# Mutating a nanobody against an Ig-like domain-containing protein

The target is an Ig-like domain-containing protein from Clupeocephala.

Target sequence: MLILFPSNTYLLLININCASCSCLHGTEELICTANLLVIPSKKPHFTQKLEDMDVCVGETSRFAVVVDGKPDPVILWYKDNILLAESSHFTFVYDDRECSLVILNAQSEDEGVYTCTAKNLAGSVSCKAELTVHTGE

Starting nanobody, numbered sequentially along the chain: DVQLVESGGGLVQPGGSLRLSCAASESIASIRSLAWYRQGPGEQRELVAVIFKTGRTKYADSVKGRFTISRDNAKNMVYLLMSNLRPEDTAVYYCNRYGREPWGQGTQVTVSS

Folding the sequences together gives this model.
Amino acid sequence: MLILFPSNTYLLLININCASCSCLHGTEELICTANLLVIPSKKPHFTQKLEDMDVCVGETSRFAVVVDGKPDPVILWYKDNILLAESSHFTFVYDDRECSLVILNAQSEDEGVYTCTAKNLAGSVSCKAELTVHTGE
Amino acid sequence: DVQLVESGGGLVQPGGSLRLSCAASESIASIRSLAWYRQGPGEQRELVAVIFKTGRTKYADSVKGRFTISRDNAKNMVYLLMSNLRPEDTAVYYCNRYGREPWGQGTQVTVSS
């Protein structure tokens, strides 16, 4: 069970033990004990931010970040402030703390600003980068 | 950091035209995208138009066919030509590097009869 305290901490109950006991007059009570673990939390932090990229029409581009945080952050990807979902065109790749957005078969409509947002119980952080798509012949 | 200063706003009647200007403190030839945003009273700032490094432009649906964004790299200027103005175009207009901090003071456009 997770309870968030003000900044940089959260609580975890562990080693929960419950036992019944009988008292005078045949009544039963359930007695539970637990240890309280105070765990430091950390707001997400990008150790590697997005960088602007150039790609030619038809090529694949990859935006990558490296992010730290406790608990491990959830990663959200946006284009021009619209949340992206995985598709035949956008693929999300997560490997250790490296998180990537892969754009397959880039087209001129893929030009824009991409945002990576990392968030956990302790907060959120974002970074942005622009994709430029060159039309070659 | 590149400084962008907006000017050219004012009071205009419905159906009128206005050209906004944005002066850059450094060469804009190396800057990727430049954009105009606007914010009406009590509203969130919204994208109006963008001109990409490639020269491609994109417009909000509400302004397509009425507004034209352009850049003049030799003069370090970005322009927004607004025509057939409507009362709902009333807002503070900002010139910006496609959503990046910092934001300028903006220039007020008021469309009123």
């Amino acid at each position: 069970m997770l309870i968030l305290f003000p900044s940089n901490t959260y609580l975890l109950l562990i080693n929960i033990n419950c036992a019944s006991c009988s008292c005078l007059h045949g009544t039963e009570e359930l007695i539970c004990t637990a240890n309280l673990l105070v765990i430091p939390s950390k707001k997400p932090h990008f150790t590697q931010k997005l960088e602007d990229m150039d790609v030619c029409v038809g090529e694949t581009s990859r935006f990558a970040v490296v992010v730290d945080g406790k608990p491990d952050p959830v990663i959200l990807w946006y284009k021009d402030n619209i949340l992206l979902a995985e598709s035949s065109h956008f693929t999300f790749v997560y490997d250790d703390r490296e998180c990537s957005l892969v754009i397959l078969n880039a087209q001129s409509e893929d030009e824009g600003v991409y945002t990576c947002t990392a968030k956990n119980l302790a907060g959120s952080v974002s970074c942005k980068a622009e994709l430029t798509v060159h039309t070659g012949e | 950091d590149v400084q962008l200063v907006e000017s050219g706003g004012g009071l205009v009647q419905p159906g009128g035209s206005l050209r906004l200007s944005c002066a850059a403190s450094e060469s804009i030839a190396s800057i990727r995208s430049l954009a105009w945003y606007r914010q009406g009273p009590g509203e969130q700032r919204e994208l109006v138009a963008v001109i990409f490094k490639t020269g491609r432009t994109k417009y909000a649906d509400s302004v397509k066919g009425r507004f034209t964004i352009s850049r003049d790299n030799a003069k370090n200027m970005v322009y927004l030509l607004m025509s057939n103005l409507r009362p709902e175009d009333t807002a503070v207009y900002y010139c910006n590097r496609y959503g990046r901090e910092p934001w300028g003071q903006g220039t007020q456009v008021t469309v009123s009869s």

All structures and effects here come from comparing computed models, not from measurements.

## 1. S33G

True or false: relative to the starting nanobody, our first reference, S33G would favor binding.

Prediction: False; it is expected to disfavor binding.

In the binder's CDR1 loop, S33 hydrogen bonds to target E130. Glycine has no hydroxyl to offer and loosens the backbone, either of which could explain why the mutant cannot be placed reliably on the target.

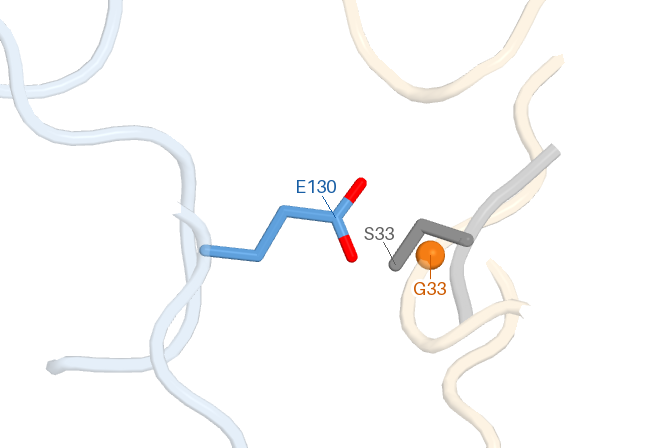
S33G beside target E130, with the old side chain in gray, the new one in orange and target residues in blue. Throughout, dashed lines are the polar contacts of just the one model drawn; a bond that most other predictions lack is treated as absent in the text.

## 2. F52Y

Is binding preserved, improved or reduced following F52Y?

Prediction: Reduced.

The binder's F52, in CDR2, rests against target E111. Tyrosine adds only a hydroxyl, yet the modelled complex becomes uncertain, leaving no dependable contacts to explain the decline.

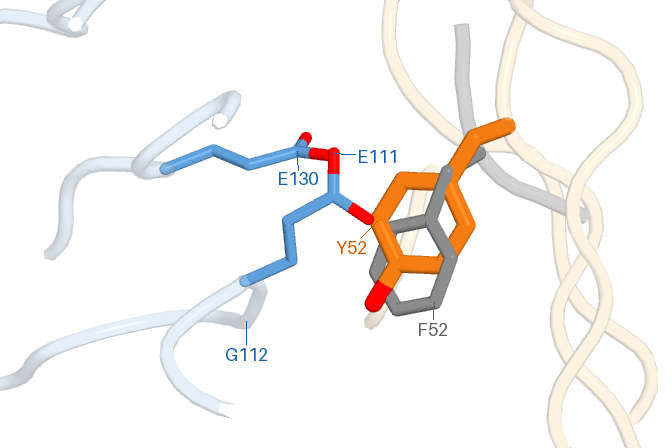
F52Y laid onto the reference pose, with target E111, G112 and E130.

## 3. R32A and G99P

What do R32A and G99P together do to binding?

Prediction: They weaken it.

In CDR1, binder R32 forms salt bridges with target D52 and D54, hydrogen bonds to T132 and lies against E130. In CDR3, binder G99 only grazes target K128. The mutant has no convincing docked position. Alanine gives up the charge and proline restricts the backbone, but their effects cannot be separated here.

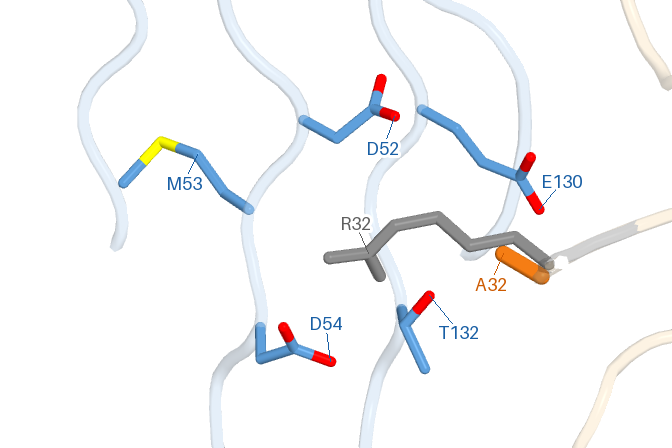
R32A laid onto the reference pose, with target D52, M53, D54, E130 and T132.

## 4. G99M

Is binding lost with G99M?

Prediction: No, there is a large gain.

Where glycine hardly reached the target, methionine settles against its D80, N81 and V113, and the binder backbone here hydrogen bonds to target K128. Next door, binder Y98 shifts its packing from target G112 to D80. The long, flexible side chain probably fills space that was going unused. This mutant becomes the reference.

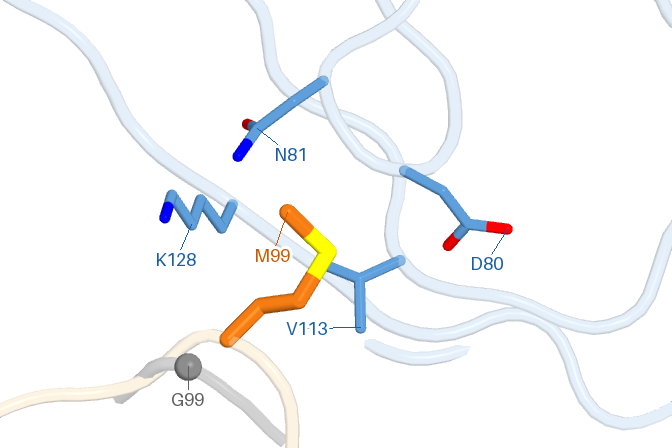
G99M with target D80, N81, V113 and K128.

## 5. R32K and F52Y

Is binding diminished in the mutant carrying R32K and F52Y?

Prediction: Yes, diminished.

Lysine keeps the salt bridge to target D54 and the hydrogen bond to T132, but loses the bridge to D52. Tyrosine lies against target E111 and G112. A plausible cause is that lysine's single amine cannot span both aspartates as arginine's broad tip does, though the pair does not isolate this.

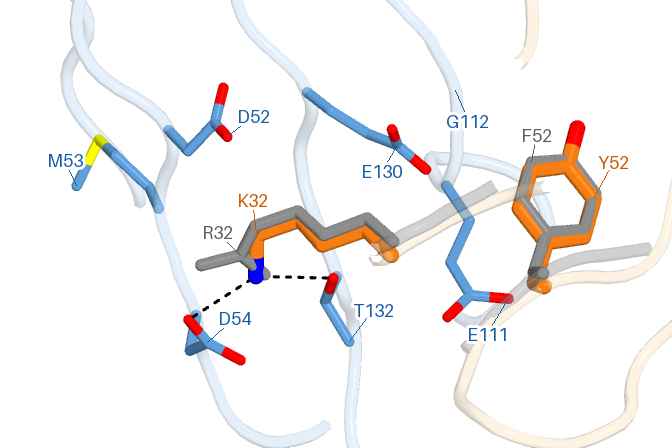
R32K and F52Y with target D52, M53, D54, E111, G112, E130 and T132.

## 6. K58G and R100I

True or false: relative to the reference, K58G with R100I would favor binding.

Prediction: False; modelled binding declines.

Binder K58, in CDR2, forms a salt bridge with target D80. Binder R100, in CDR3, forms one with target D52 and leans on K128. Neither replacement keeps a steady contact, although binder R32 gains a hydrogen bond to the backbone of target M53. The cost could lie in the lost contacts or in glycine's flexibility.

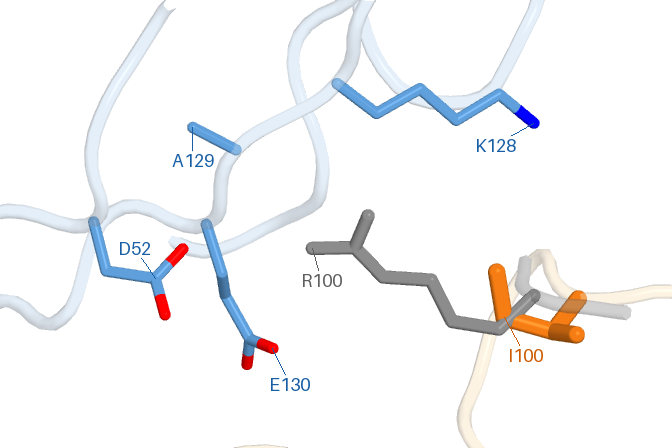
R100I with target D52, K128, A129 and E130.

## 7. S33R

Is binding preserved, improved or reduced following S33R?

Prediction: Greatly reduced.

Binder S33 now hydrogen bonds to target E130 through both its backbone and its side chain. Arginine might seem a natural partner for glutamate, but the mutant finds no trustworthy fit. Together with S33G, this suggests that the site needs a small hydrogen bond donor.

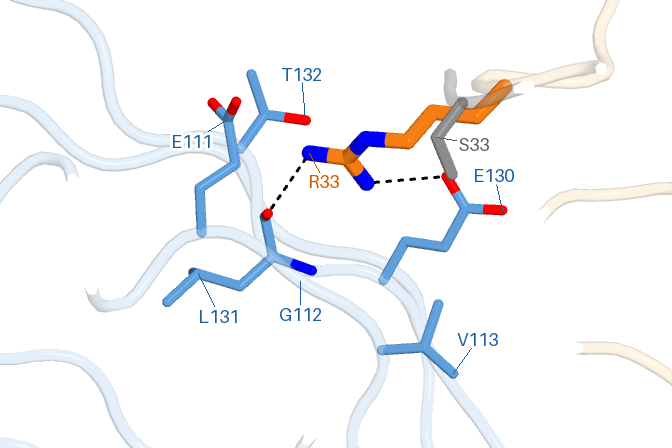
S33R with target E111, G112, V113, E130, L131 and T132.

## 8. F52Y with M99 in place

What does F52Y do to binding now that the reference carries M99?

Prediction: Nothing notable; binding holds steady.

Either ring sits against target E111, and the hydroxyl adds no contact. The same mutation hurt the starting design, so perhaps M99 makes the interface more tolerant. The reference keeps F52.

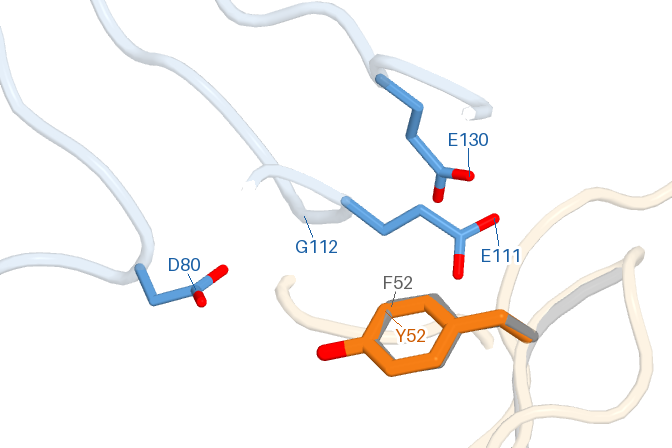
F52Y with target D80, E111, G112 and E130.

## 9. R100D

Is binding lost with R100D?

Prediction: No, it improves.

Binder R100 pairs with target D52 but also presses against target K128, another positive charge. Aspartate gives up the first partner and forms a salt bridge with the second, apparently turning a repulsion into an attraction. R100D joins G99M in the reference.

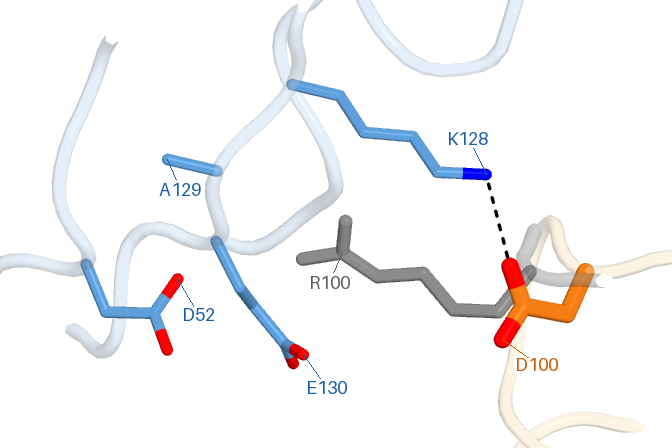
R100D with target D52, K128, A129 and E130.

## 10. R56S and Y98M

Is binding diminished in the mutant carrying R56S and Y98M?

Prediction: Yes, it is weaker.

In CDR2, binder R56 rests on target S108, whereas serine hydrogen bonds to target E111. In CDR3, binder Y98 hydrogen bonds to target D80 and fits against D80 and V113, which methionine only brushes.

Other contacts shift too. Binder M99 loses its packing with target D80 and N81, and trades its backbone hydrogen bond to K128 for packing. Binder K53 meets target T132, while binder K58 comes near the like charge of target K79. The tyrosine may brace CDR3, but neither mutation is tested alone.

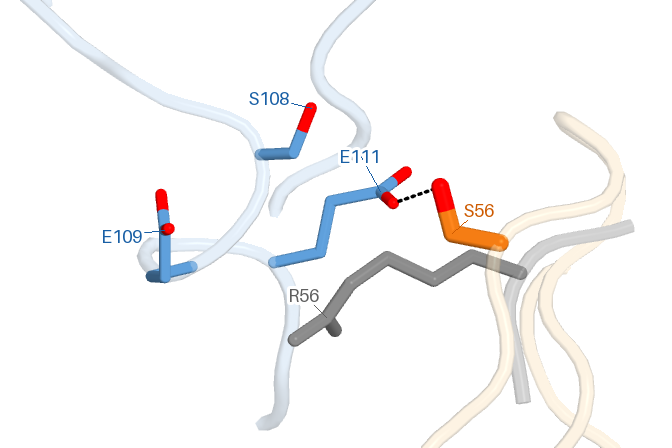
R56S with target S108, E109 and E111.

## 11. F52L

True or false: relative to the reference, F52L would favor binding.

Prediction: False; it is expected to disfavor binding strongly.

The ring of binder F52 covers target E111 and G112. With leucine, the nanobody's placement becomes unreliable. Hydrophobicity alone seems insufficient, perhaps because a flat ring better suits the exposed backbone around a glycine.

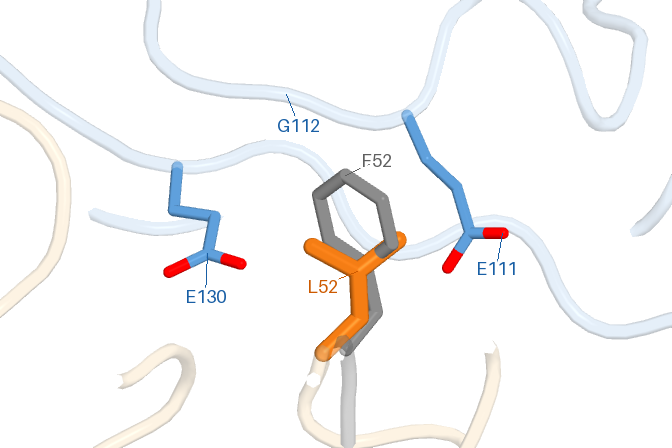
F52L with target E111, G112 and E130.

## 12. R32L and D100N

Is binding preserved, improved or reduced following R32L and D100N?

Prediction: Sharply reduced.

Leucine keeps none of the arginine's contacts with target D52, D54, E130 and T132. Asparagine merely skims target K128, where aspartate made a salt bridge. Both mutations remove charge pairing, which probably explains the drop, though their shares are unknown.

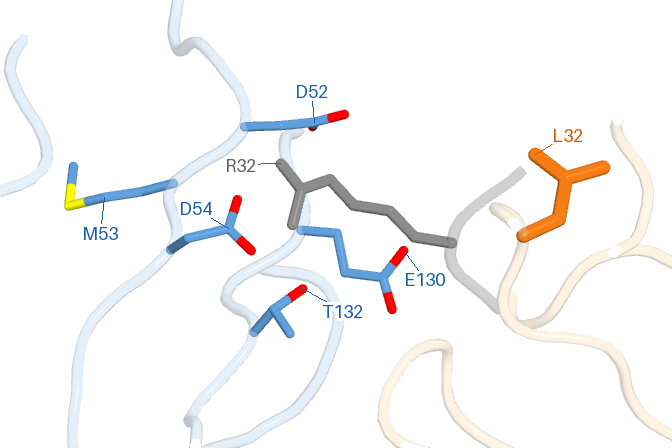
R32L with target D52, M53, D54, E130 and T132.

## 13. R32H

What does R32H do to binding?

Prediction: It weakens binding severely.

Histidine makes only glancing contact with target E130, and the links to D52, D54 and T132 disappear. It is shorter than arginine and mostly uncharged at neutral pH, so it likely lacks both the reach and the charge for this acidic patch.

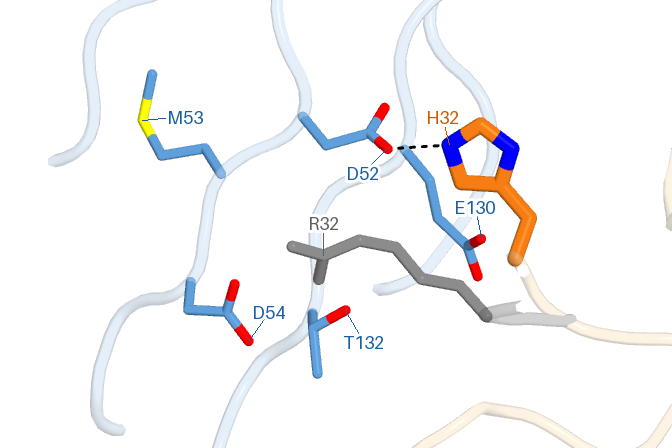
R32H with target D52, M53, D54, E130 and T132.

## 14. R32G

Is binding lost with R32G?

Prediction: Yes, binding declines.

Glycine also reduces the arginine's network to a faint touch on target E130. This time, however, binder K53 forms a salt bridge with target D54. That partial replacement may be why the penalty is smaller than with histidine.

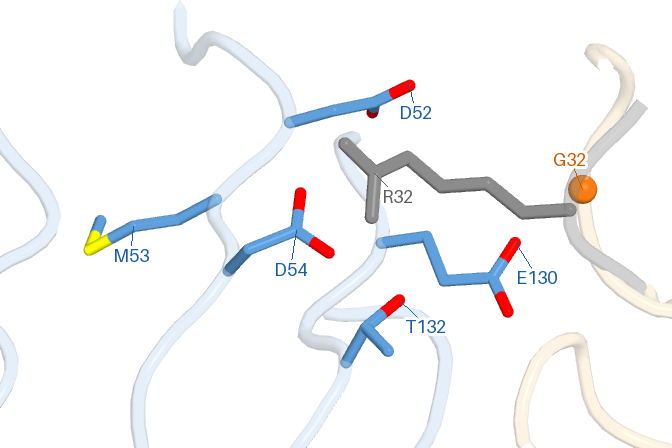
R32G with target D52, M53, D54, E130 and T132.

## 15. F52R

Is binding diminished in the F52R mutant?

Prediction: Yes, greatly.

Arginine trades the ring's packing against target E111 and G112 for a salt bridge with E130, and binder R56 gains a hydrogen bond to the backbone of target V133. Meanwhile, binder S33 loses its backbone hydrogen bond to target E130, and binder T54 no longer packs against target E111. The new polar contacts apparently cannot make up for the ring's fit.

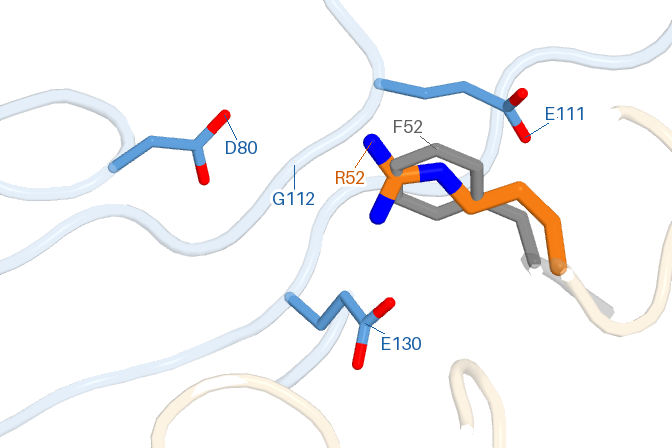
F52R with target D80, E111, G112 and E130.

## 16. F52Y and K58V

True or false: relative to the reference, F52Y with K58V would favor binding.

Prediction: True.

Tyrosine keeps the ring against target E111 and G112. Valine gives up the salt bridge to target D80 and makes no steady contact, while binder S33 loses its backbone hydrogen bond to target E130. These contacts do not explain the gain. The neutral result for F52Y in mutant 8 hints at a role for K58V, but that background was different and valine is never tested alone. Both mutations are carried forward.

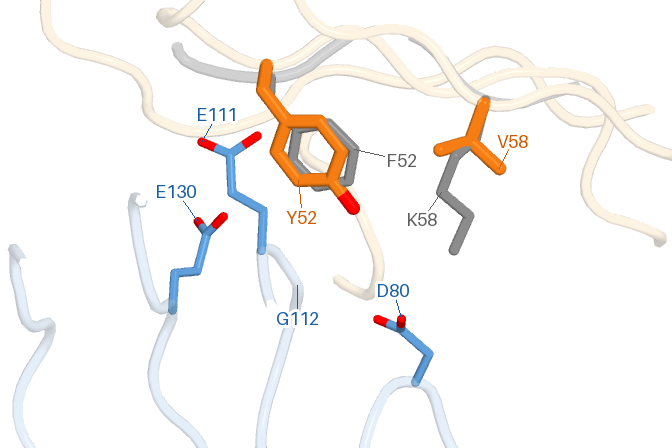
F52Y and K58V with target D80, E111, G112 and E130.

## The resulting nanobody

The best design is mutant 16, carrying F52Y, K58V, G99M and R100D. Its interface is modelled with confidence, and its predicted binding is far better than that of the starting nanobody.

Final sequence: DVQLVESGGGLVQPGGSLRLSCAASESIASIRSLAWYRQGPGEQRELVAVIYKTGRTVYADSVKGRFTISRDNAKNMVYLLMSNLRPEDTAVYYCNRYMDEPWGQGTQVTVSS

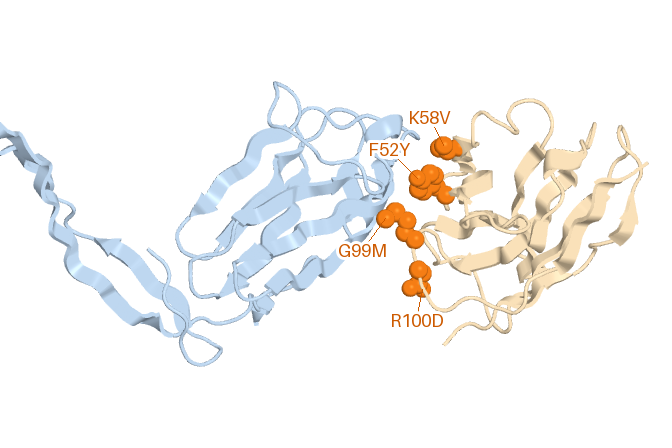
The final complex, with the target in pale blue, the binder in pale orange and side chains that differ from the start as orange spheres.

## What this target wants from a binder

In CDR1, the predictions favor arginine at binder position 32, spanning target D52 and D54 and reaching T132, and a small serine at 33 to hydrogen bond with target E130. In CDR2, they favor an aromatic ring at 52 over target E111 and G112, with the value of tyrosine depending on the background. Binder T54 and R56 add contacts with target E111 and S108, though neither is tested alone. The salt bridge from binder position 58 appears dispensable when valine there accompanies Y52.

In CDR3, the predictions favor keeping Y98 and placing methionine at 99, both against target D80 and V113. That methionine brings the largest predicted gain. Aspartate is preferred to arginine at binder position 100, near target K128, although their salt bridge is not among the final model's main contacts.

The changes to avoid, on these predictions, are replacing binder R32, putting glycine or arginine at 33, and swapping the ring at 52 for leucine or arginine. This target surface is rich in acidic residues, but positive charge appears to help only where the side chain also fits.